Mutating a nanobody against a Streptomyces metalloprotease

The target was a matrixin family metalloprotease from Streptomyces, possibly just one domain of it.

Target sequence: MTHPRVRPSGLAAATAAVVFLAVPHPAMASSARAAAPCINGETETRHKSAVDDGEIRWTDETTYDESRKWAISSWSYSGRKIKIMADGATTVNDLAFRDVDSGTGDAVAQYVWDDRIGATDIIRFNRKKMTGHSRDFQRAVGAHELGHALGLCHKSDAIASLMWTKVRDDPAITGPQPVDKDNYKKLWG

Starting nanobody, numbered sequentially along the chain: QVQLVESGGGLVRTGGSLRLSCAASGSDFKNSAFKWYRQAPGLQREWIATIILDVPTDYASSVEGRFTGSRENEETVYLYLNNLEPEDTAVYYCEVFLFKTGEDYWGQGTQVTVSS

A model of the two together, with the target as the first chain:
Amino acid sequence: MTHPRVRPSGLAAATAAVVFLAVPHPAMASSARAAAPCINGETETRHKSAVDDGEIRWTDETTYDESRKWAISSWSYSGRKIKIMADGATTVNDLAFRDVDSGTGDAVAQYVWDDRIGATDIIRFNRKKMTGHSRDFQRAVGAHELGHALGLCHKSDAIASLMWTKVRDDPAITGPQPVDKDNYKKLWG
Amino acid sequence: QVQLVESGGGLVRTGGSLRLSCAASGSDFKNSAFKWYRQAPGLQREWIATIILDVPTDYASSVEGRFTGSRENEETVYLYLNNLEPEDTAVYYCEVFLFKTGEDYWGQGTQVTVSS
């Protein structure tokens, strides 16, 4: 059982010691909150992720340094399980950040999972579609695609989530939200 | 090894200002993200700001417009706390994340207390 033991600062447990009452509802139970549901029939799953043995080892093949750095930093929050780090000379590359000029349909960027043994997954940024957008847009795009690389699915836009199907111009959300972290925790621990 | 030392906390009246600093040592911090957090008693740790070289600093909405983060150099960051309110009372922590290794390191924190 988990969750919040937000103590009401206006009530309860502390005062006067203990002249309160009745049962507080329990602190206990480290039970996780239910994950936010996927849309479009999607599922969240480890095997379509770029995660290998608790890590994502990435290589930098993109000119969108801000998008890449922001994505990595925002998903490397306190309490994360998956270590996201640069590929070394003797390690296997799990994920490449890459630029393309075409091949993404309407998408500005895409996480491309490759099920071939030993293949590297790719977050690819379409240069032509990235052009002209704000810094917050570019940050949100990179962070969203890294969410897919971590195995997360799209979420309804009725939920405050990084994982909407479309990044809006001047987005208010540029990194994982509490719901995204809850789903991440369900998937990875 | 990597160490971070926060300083600059203290007692201040409502409406006052403080400058917190975080000095890092023991590694190359060129490719790193510094982050500020705070934790009030009995509450979860709250992200405040992320400071990456050559990237505009981002802030939590609860402090935007009142707090300003800056990076002096590769090893030192500041957090300027302005127009402080009692609700800003907390231990403030500095964290650094190293992009190359995927590791993060934390300071021990500095106490900020805002009195009415």

All structures and binding changes here were computed from predicted interfaces, and none was measured.

The first variant was Ile52→Tyr, in the binder's CDR2, where isoleucine lay against the target's Lys69. The prediction was that introducing tyrosine would weaken binding greatly. The complex could no longer be placed reliably, probably because the long, rigid ring did not fit where a compact side chain had. The starting design remained the template, the best design so far and the base for the next mutation.

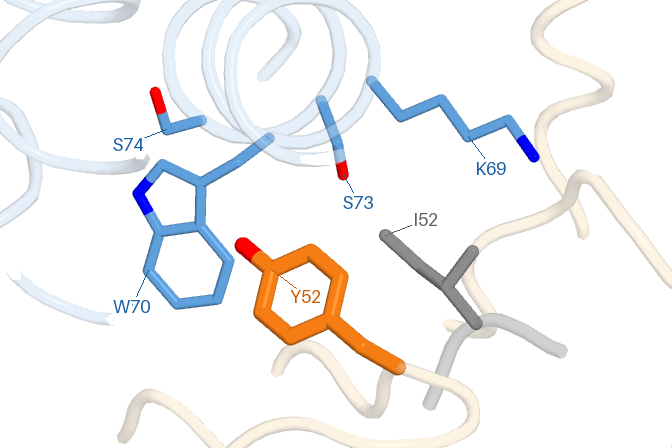
Ile52→Tyr, with the old side chain in gray, the new one in orange, and the target's Lys69, Trp70, Ser73 and Ser74 in blue. In every panel, a dashed line is a polar contact in that particular model; the description keeps to bonds found in a majority of the models.

Asn31→Asp altered a CDR1 residue that only grazed the target's Lys69. In the model, this variant looked like a better binder than the template. Asp31 formed a salt bridge with Lys69. Aspartate has nearly the shape of asparagine, so it likely added an attractive charge without any need for repacking. This variant became the template.

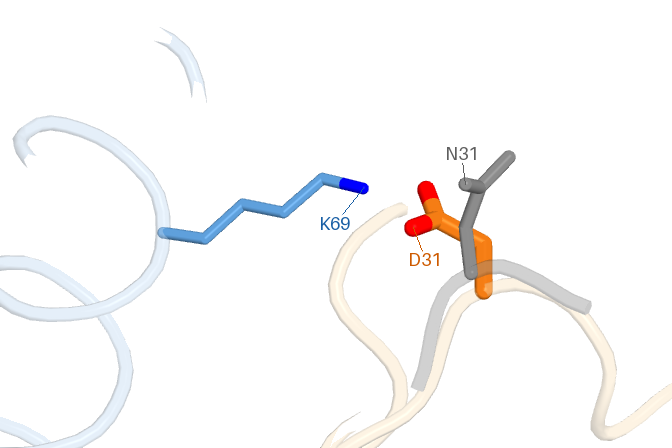
Asn31→Asp beside the target's Lys69.

In CDR3, Phe99→Tyr added a hydroxyl to a ring that rested on the target's Lys69, Ile72 and Ser73. The predicted affinity roughly equaled the template's. Tyr99 kept that packing, hydrogen-bonded to the backbone of Lys69, and made a backbone-to-backbone hydrogen bond with the target's Ala86. A hydroxyl must shed water to enter an interface, which may have cancelled the benefit. Phe99 was retained.

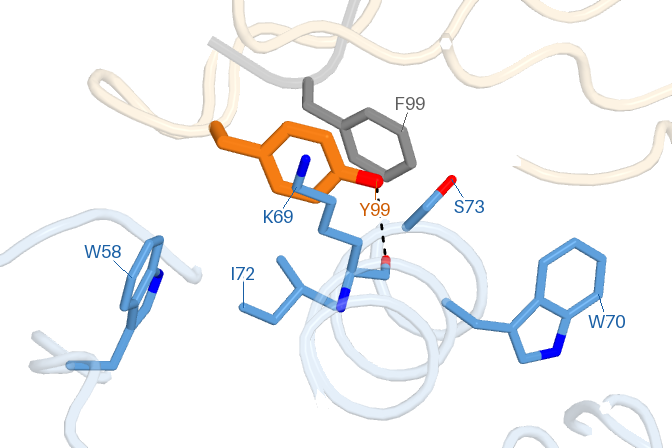
Phe99→Tyr among the target's Trp58, Lys69, Trp70, Ile72 and Ser73.

Asp28→Thr removed a charge from a CDR1 position that had no lasting contact with the target. Binding was computed to be essentially unaltered. Threonine found no steady partner either, so this position probably contributed little, and the mutation was not kept.

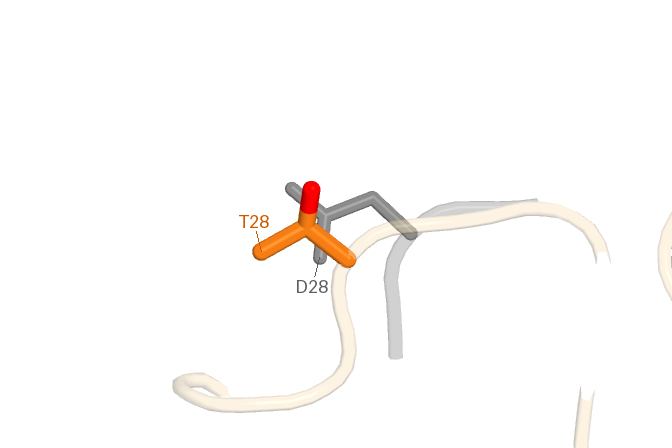
Asp28→Thr, with no target residue near enough to be shown.

Asp104→Glu lengthened a CDR3 side chain that formed a salt bridge with the target's Arg80. The mutation severely undermined the predicted interaction, leaving no dependable binding arrangement. Since the charge was the same, the extra length or flexibility may have been the problem. A substitution that is conservative in chemistry need not be conservative in geometry. The template kept Asp104.

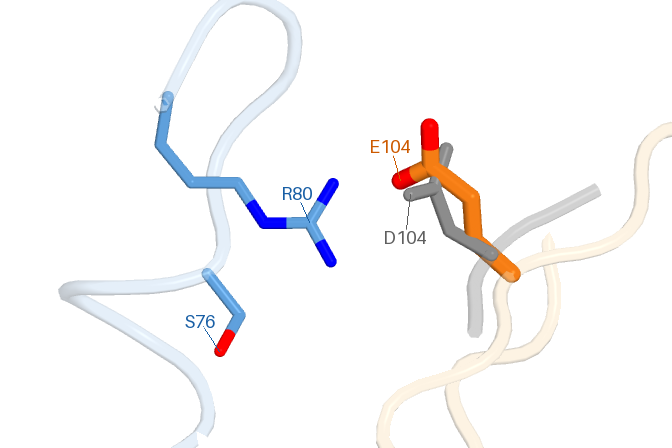
Asp104→Glu near the target's Ser76 and Arg80.

Phe99→Trp enlarged the binder's ring lying on the target's Lys69, Ile72 and Ser73. With tryptophan introduced, binding was expected to weaken sharply, and the model could not settle on a complex. Given that tyrosine had been tolerated, the site seemed to have room for a single ring but not for the broader indole. The variant was discarded.

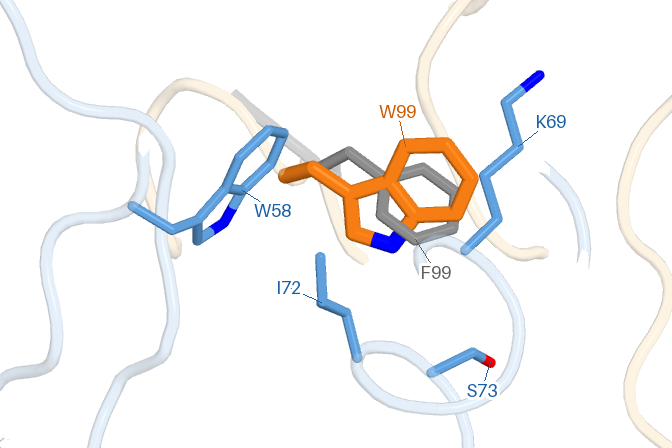
Phe99→Trp with the target's Trp58, Lys69, Ile72 and Ser73.

Phe97→Ile replaced another CDR3 ring, this one in contact with the target's Ile72 and Ser76. The variant looked like a far worse binder in the prediction, and its position on the target was uncertain. Isoleucine is also hydrophobic, but it is shorter and branched, and presumably could not cover the same surface. Phe97 stayed.

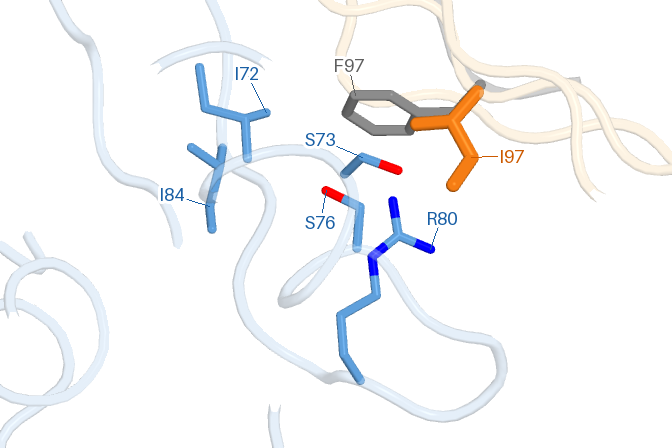
Phe97→Ile facing the target's Ile72, Ser73, Ser76, Arg80 and Ile84.

Glu95→Tyr changed a residue at the base of CDR3 that just brushed the target's Ser76. Its predicted affinity trailed the template's by a wide margin, and no trustworthy complex emerged. So faint a contact did not explain so large a loss. The ring may have crowded the interface, or the glutamate may have supported the binder's own structure. The template was unchanged.

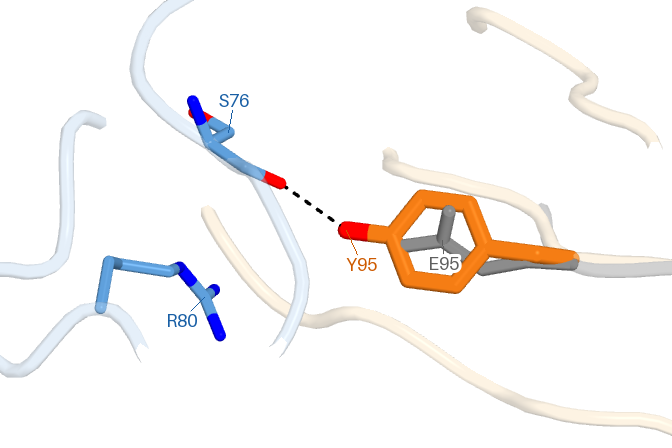
Glu95→Tyr near the target's Ser76 and Arg80.

Gly102→Ala added a methyl group to a CDR3 residue whose backbone hydrogen-bonded to the target's Arg80. The computed result was weaker binding. Ala102 kept that bond and touched the target's Lys83, but the binder's neighboring Glu103 lost its salt bridge to the same lysine. Even a methyl apparently disturbed this close fit, so glycine was retained.

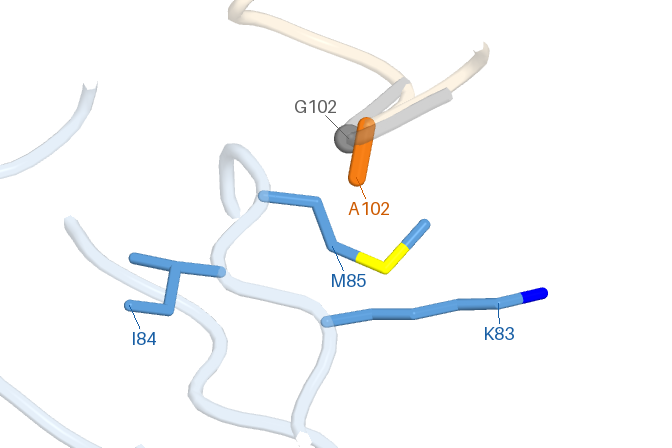
Gly102→Ala alongside the target's Lys83, Ile84 and Met85.

Asp104→Ile put a hydrocarbon side chain in place of the binder's aspartate that paired with the target's Arg80. The mutation reinforced the predicted interaction. Ile104 leaned against the target's Tyr77 and Arg80, and the binder's Phe97 gained contact with the target's Ser73.

Arginine has a nonpolar stem as well as a charged tip, and packing against it may have been worth more than the salt bridge. Aspartate and isoleucine are both shorter than glutamate, which suggested that fit mattered more than charge here. This variant, carrying Asp31 and Ile104, became the template.

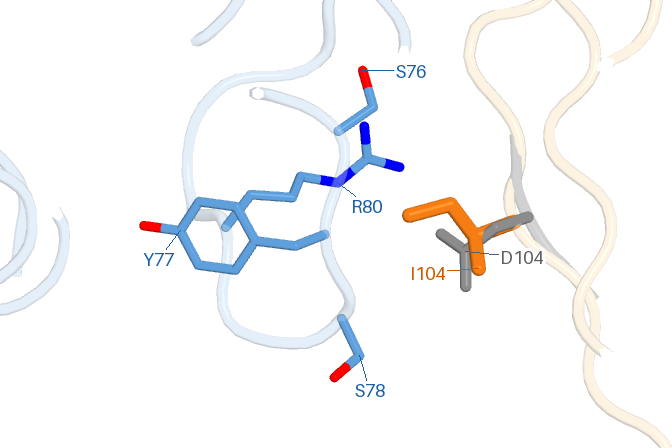
Asp104→Ile with the target's Ser76, Tyr77, Ser78 and Arg80.

Phe97→Ile was then made on the new template, in which the ring covered the target's Ile72, Ser73 and Ser76. Introducing isoleucine was predicted to weaken binding, though less drastically than before. Ile97 reached only Ser76. The binder's Ile104 also came to touch Ser76, while its Lys35 lost a hydrogen bond to that serine's backbone. Ile104 may have cushioned the loss, but the shorter side chain again seemed unable to replace the ring, and it was dropped.

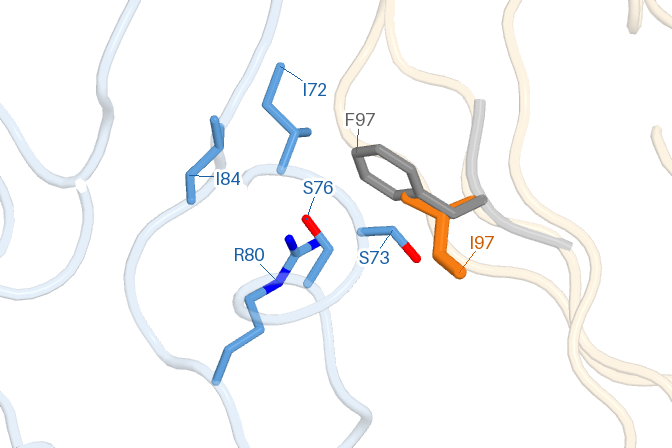
Phe97→Ile in the Ile104 template, with the target's Ile72, Ser73, Ser76, Arg80 and Ile84.

Lys100→Arg exchanged basic side chains at a CDR3 position whose backbone hydrogen-bonded to the backbone of the target's Ala86. The modelled variant looked neither better nor worse than the template. Arg100 made the same bond, as might be expected of a contact that does not involve the side chain. Lys100 was left in place.

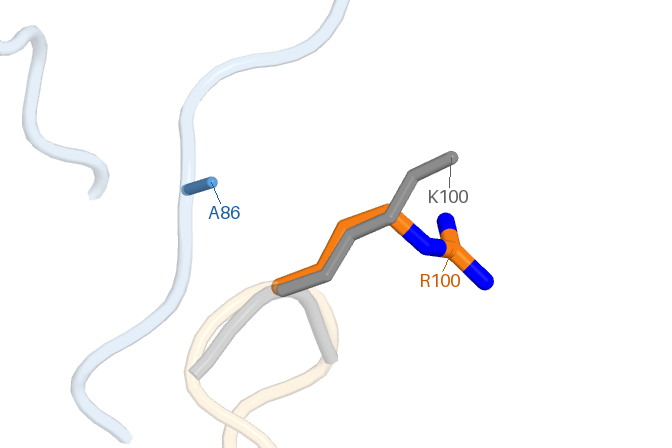
Lys100→Arg next to the target's Ala86.

Gly102→Phe placed a large ring on the binder residue that bonded through its backbone to the target's Arg80. The computed affinity fell far below the template's, and the binding mode became uncertain. Alanine had been unfavorable and phenylalanine was more so, which suggested either very little room or a loop shape that depended on glycine's flexibility. Glycine stayed.

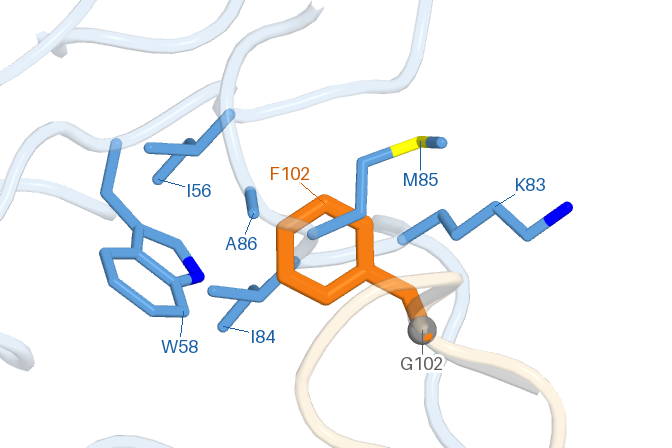
Gly102→Phe, overlaid on the template's pose, with the target's Ile56, Trp58, Lys83, Ile84, Met85 and Ala86.

Thr101→Ser removed a methyl from a CDR3 residue in only glancing contact with the target's Lys83 and Met85. The calculation gave about the same binding. Serine skimmed the same residues, so the methyl had probably been doing little. The mutation was not carried forward.

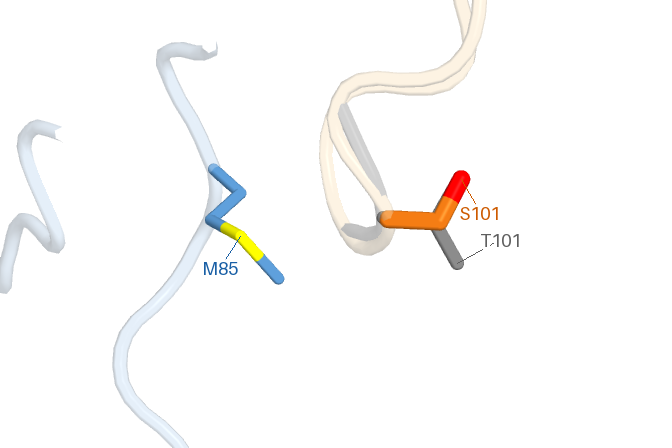
Thr101→Ser beside the target's Met85.

Phe97→Gly removed altogether the binder's side chain that covered the target's Ile72, Ser73 and Ser76. This greatly undermined the modelled interaction. Gly97 made no consistent contact, and although the binder's Ile104 picked up Ser76, that did not compensate. On this template phenylalanine fared best, isoleucine worse and glycine worst, consistent with a need to fill the space against the target. Phe97 was kept.

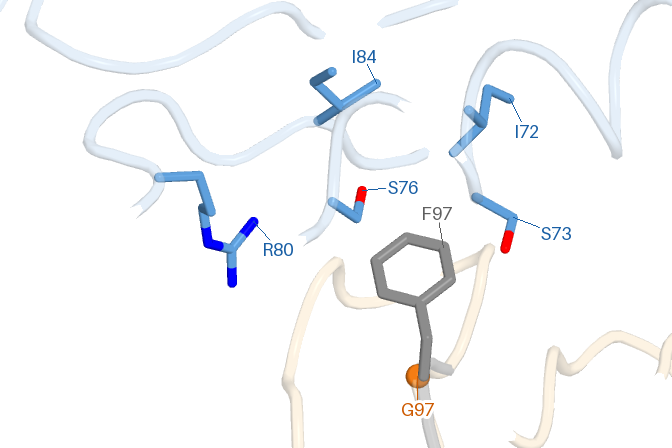
Phe97→Gly opposite the target's Ile72, Ser73, Ser76, Arg80 and Ile84.

Asp58→Glu extended a CDR2 side chain that rested on the target's Trp70. With glutamate introduced, binding was predicted to improve. Glu58 still lay on Trp70, but it also formed a salt bridge with the target's Arg139, and both touched and hydrogen-bonded to the target's Thr174. The binder's Pro56 gained contact with the target's Glu66 and lost its backbone hydrogen bond to Arg139.

The longer reach probably brought the carboxylate to partners that aspartate had missed, outweighing both that lost bond and a closer approach to the like charge of the target's Asp136. This variant became the template.

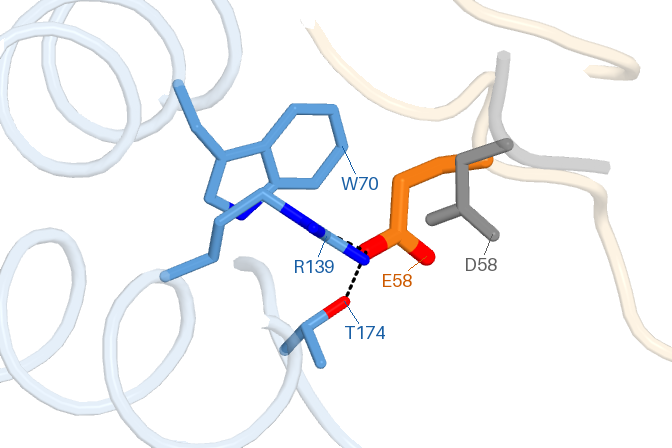
Asp58→Glu with the target's Trp70, Arg139 and Thr174.

Pro56→Ala removed a CDR2 ring that nestled against the target's Glu66, Arg135 and Arg139. In the prediction, this variant looked like a worse binder than the template. Ala56 regained the backbone hydrogen bond to Arg139, but its packing was limited to Arg135. Proline's larger surface, and perhaps its stiffening of the loop, seemed to count for more than that bond. Pro56 was retained.

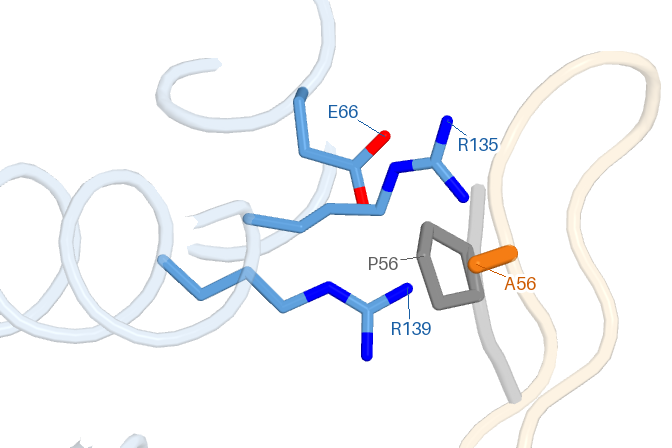
Pro56→Ala near the target's Glu66, Arg135 and Arg139.

The best design overall was therefore Asn31→Asp + Asp104→Ile + Asp58→Glu. It was predicted to bind far better than the starting nanobody, with a confidently modelled interface.

Final sequence: QVQLVESGGGLVRTGGSLRLSCAASGSDFKDSAFKWYRQAPGLQREWIATIILDVPTEYASSVEGRFTGSRENEETVYLYLNNLEPEDTAVYYCEVFLFKTGEIYWGQGTQVTVSS

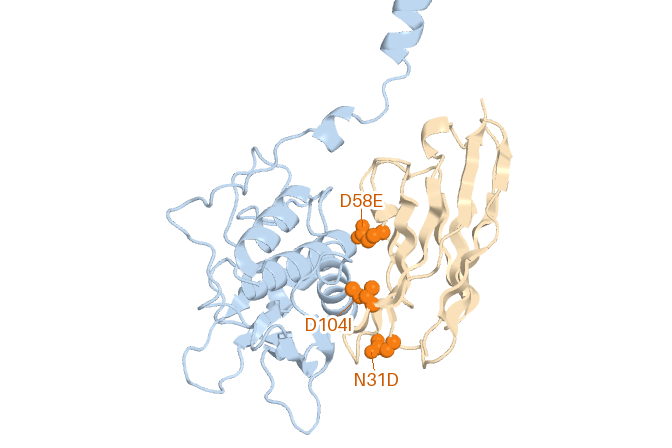
The whole final complex, with the target in pale blue, the binder in pale orange, and the side chains that differ from the start as orange spheres.

The predictions favored a binder that closely covered the target's surface from Glu66 to Ser76. In CDR3, that meant phenylalanine at position 97, and phenylalanine or tyrosine at 99. In CDR2, it meant the compact Ile52 on the target's Lys69 and Trp70, and Pro56 on its Glu66, Arg135 and Arg139. The binder's Thr50 and Val55 added packing and its Lys35 bonded to the target's backbone, though these were never varied.

Acidic residues were favored where they could reach a partner: the binder's Glu58 with the target's Arg139 and Thr174, and the unvaried Glu103 with the target's Lys83. Aspartate was also preferred at binder position 31, although its salt bridge to Lys69 was not evident in the final complex. At 104, nonpolar isoleucine against the target's Arg80 did better than either acid.

The binder's backbone mattered too, with positions 99 and 100 bonding to the target's Ala86 and Gly102 to its Arg80. The substitutions tried at binder positions 28, 100 and 101 made little difference. The predictions argued against tyrosine at 52 or 95, tryptophan at 99, smaller side chains at 56 or 97, glutamate at 104, and even a small side chain in place of Gly102.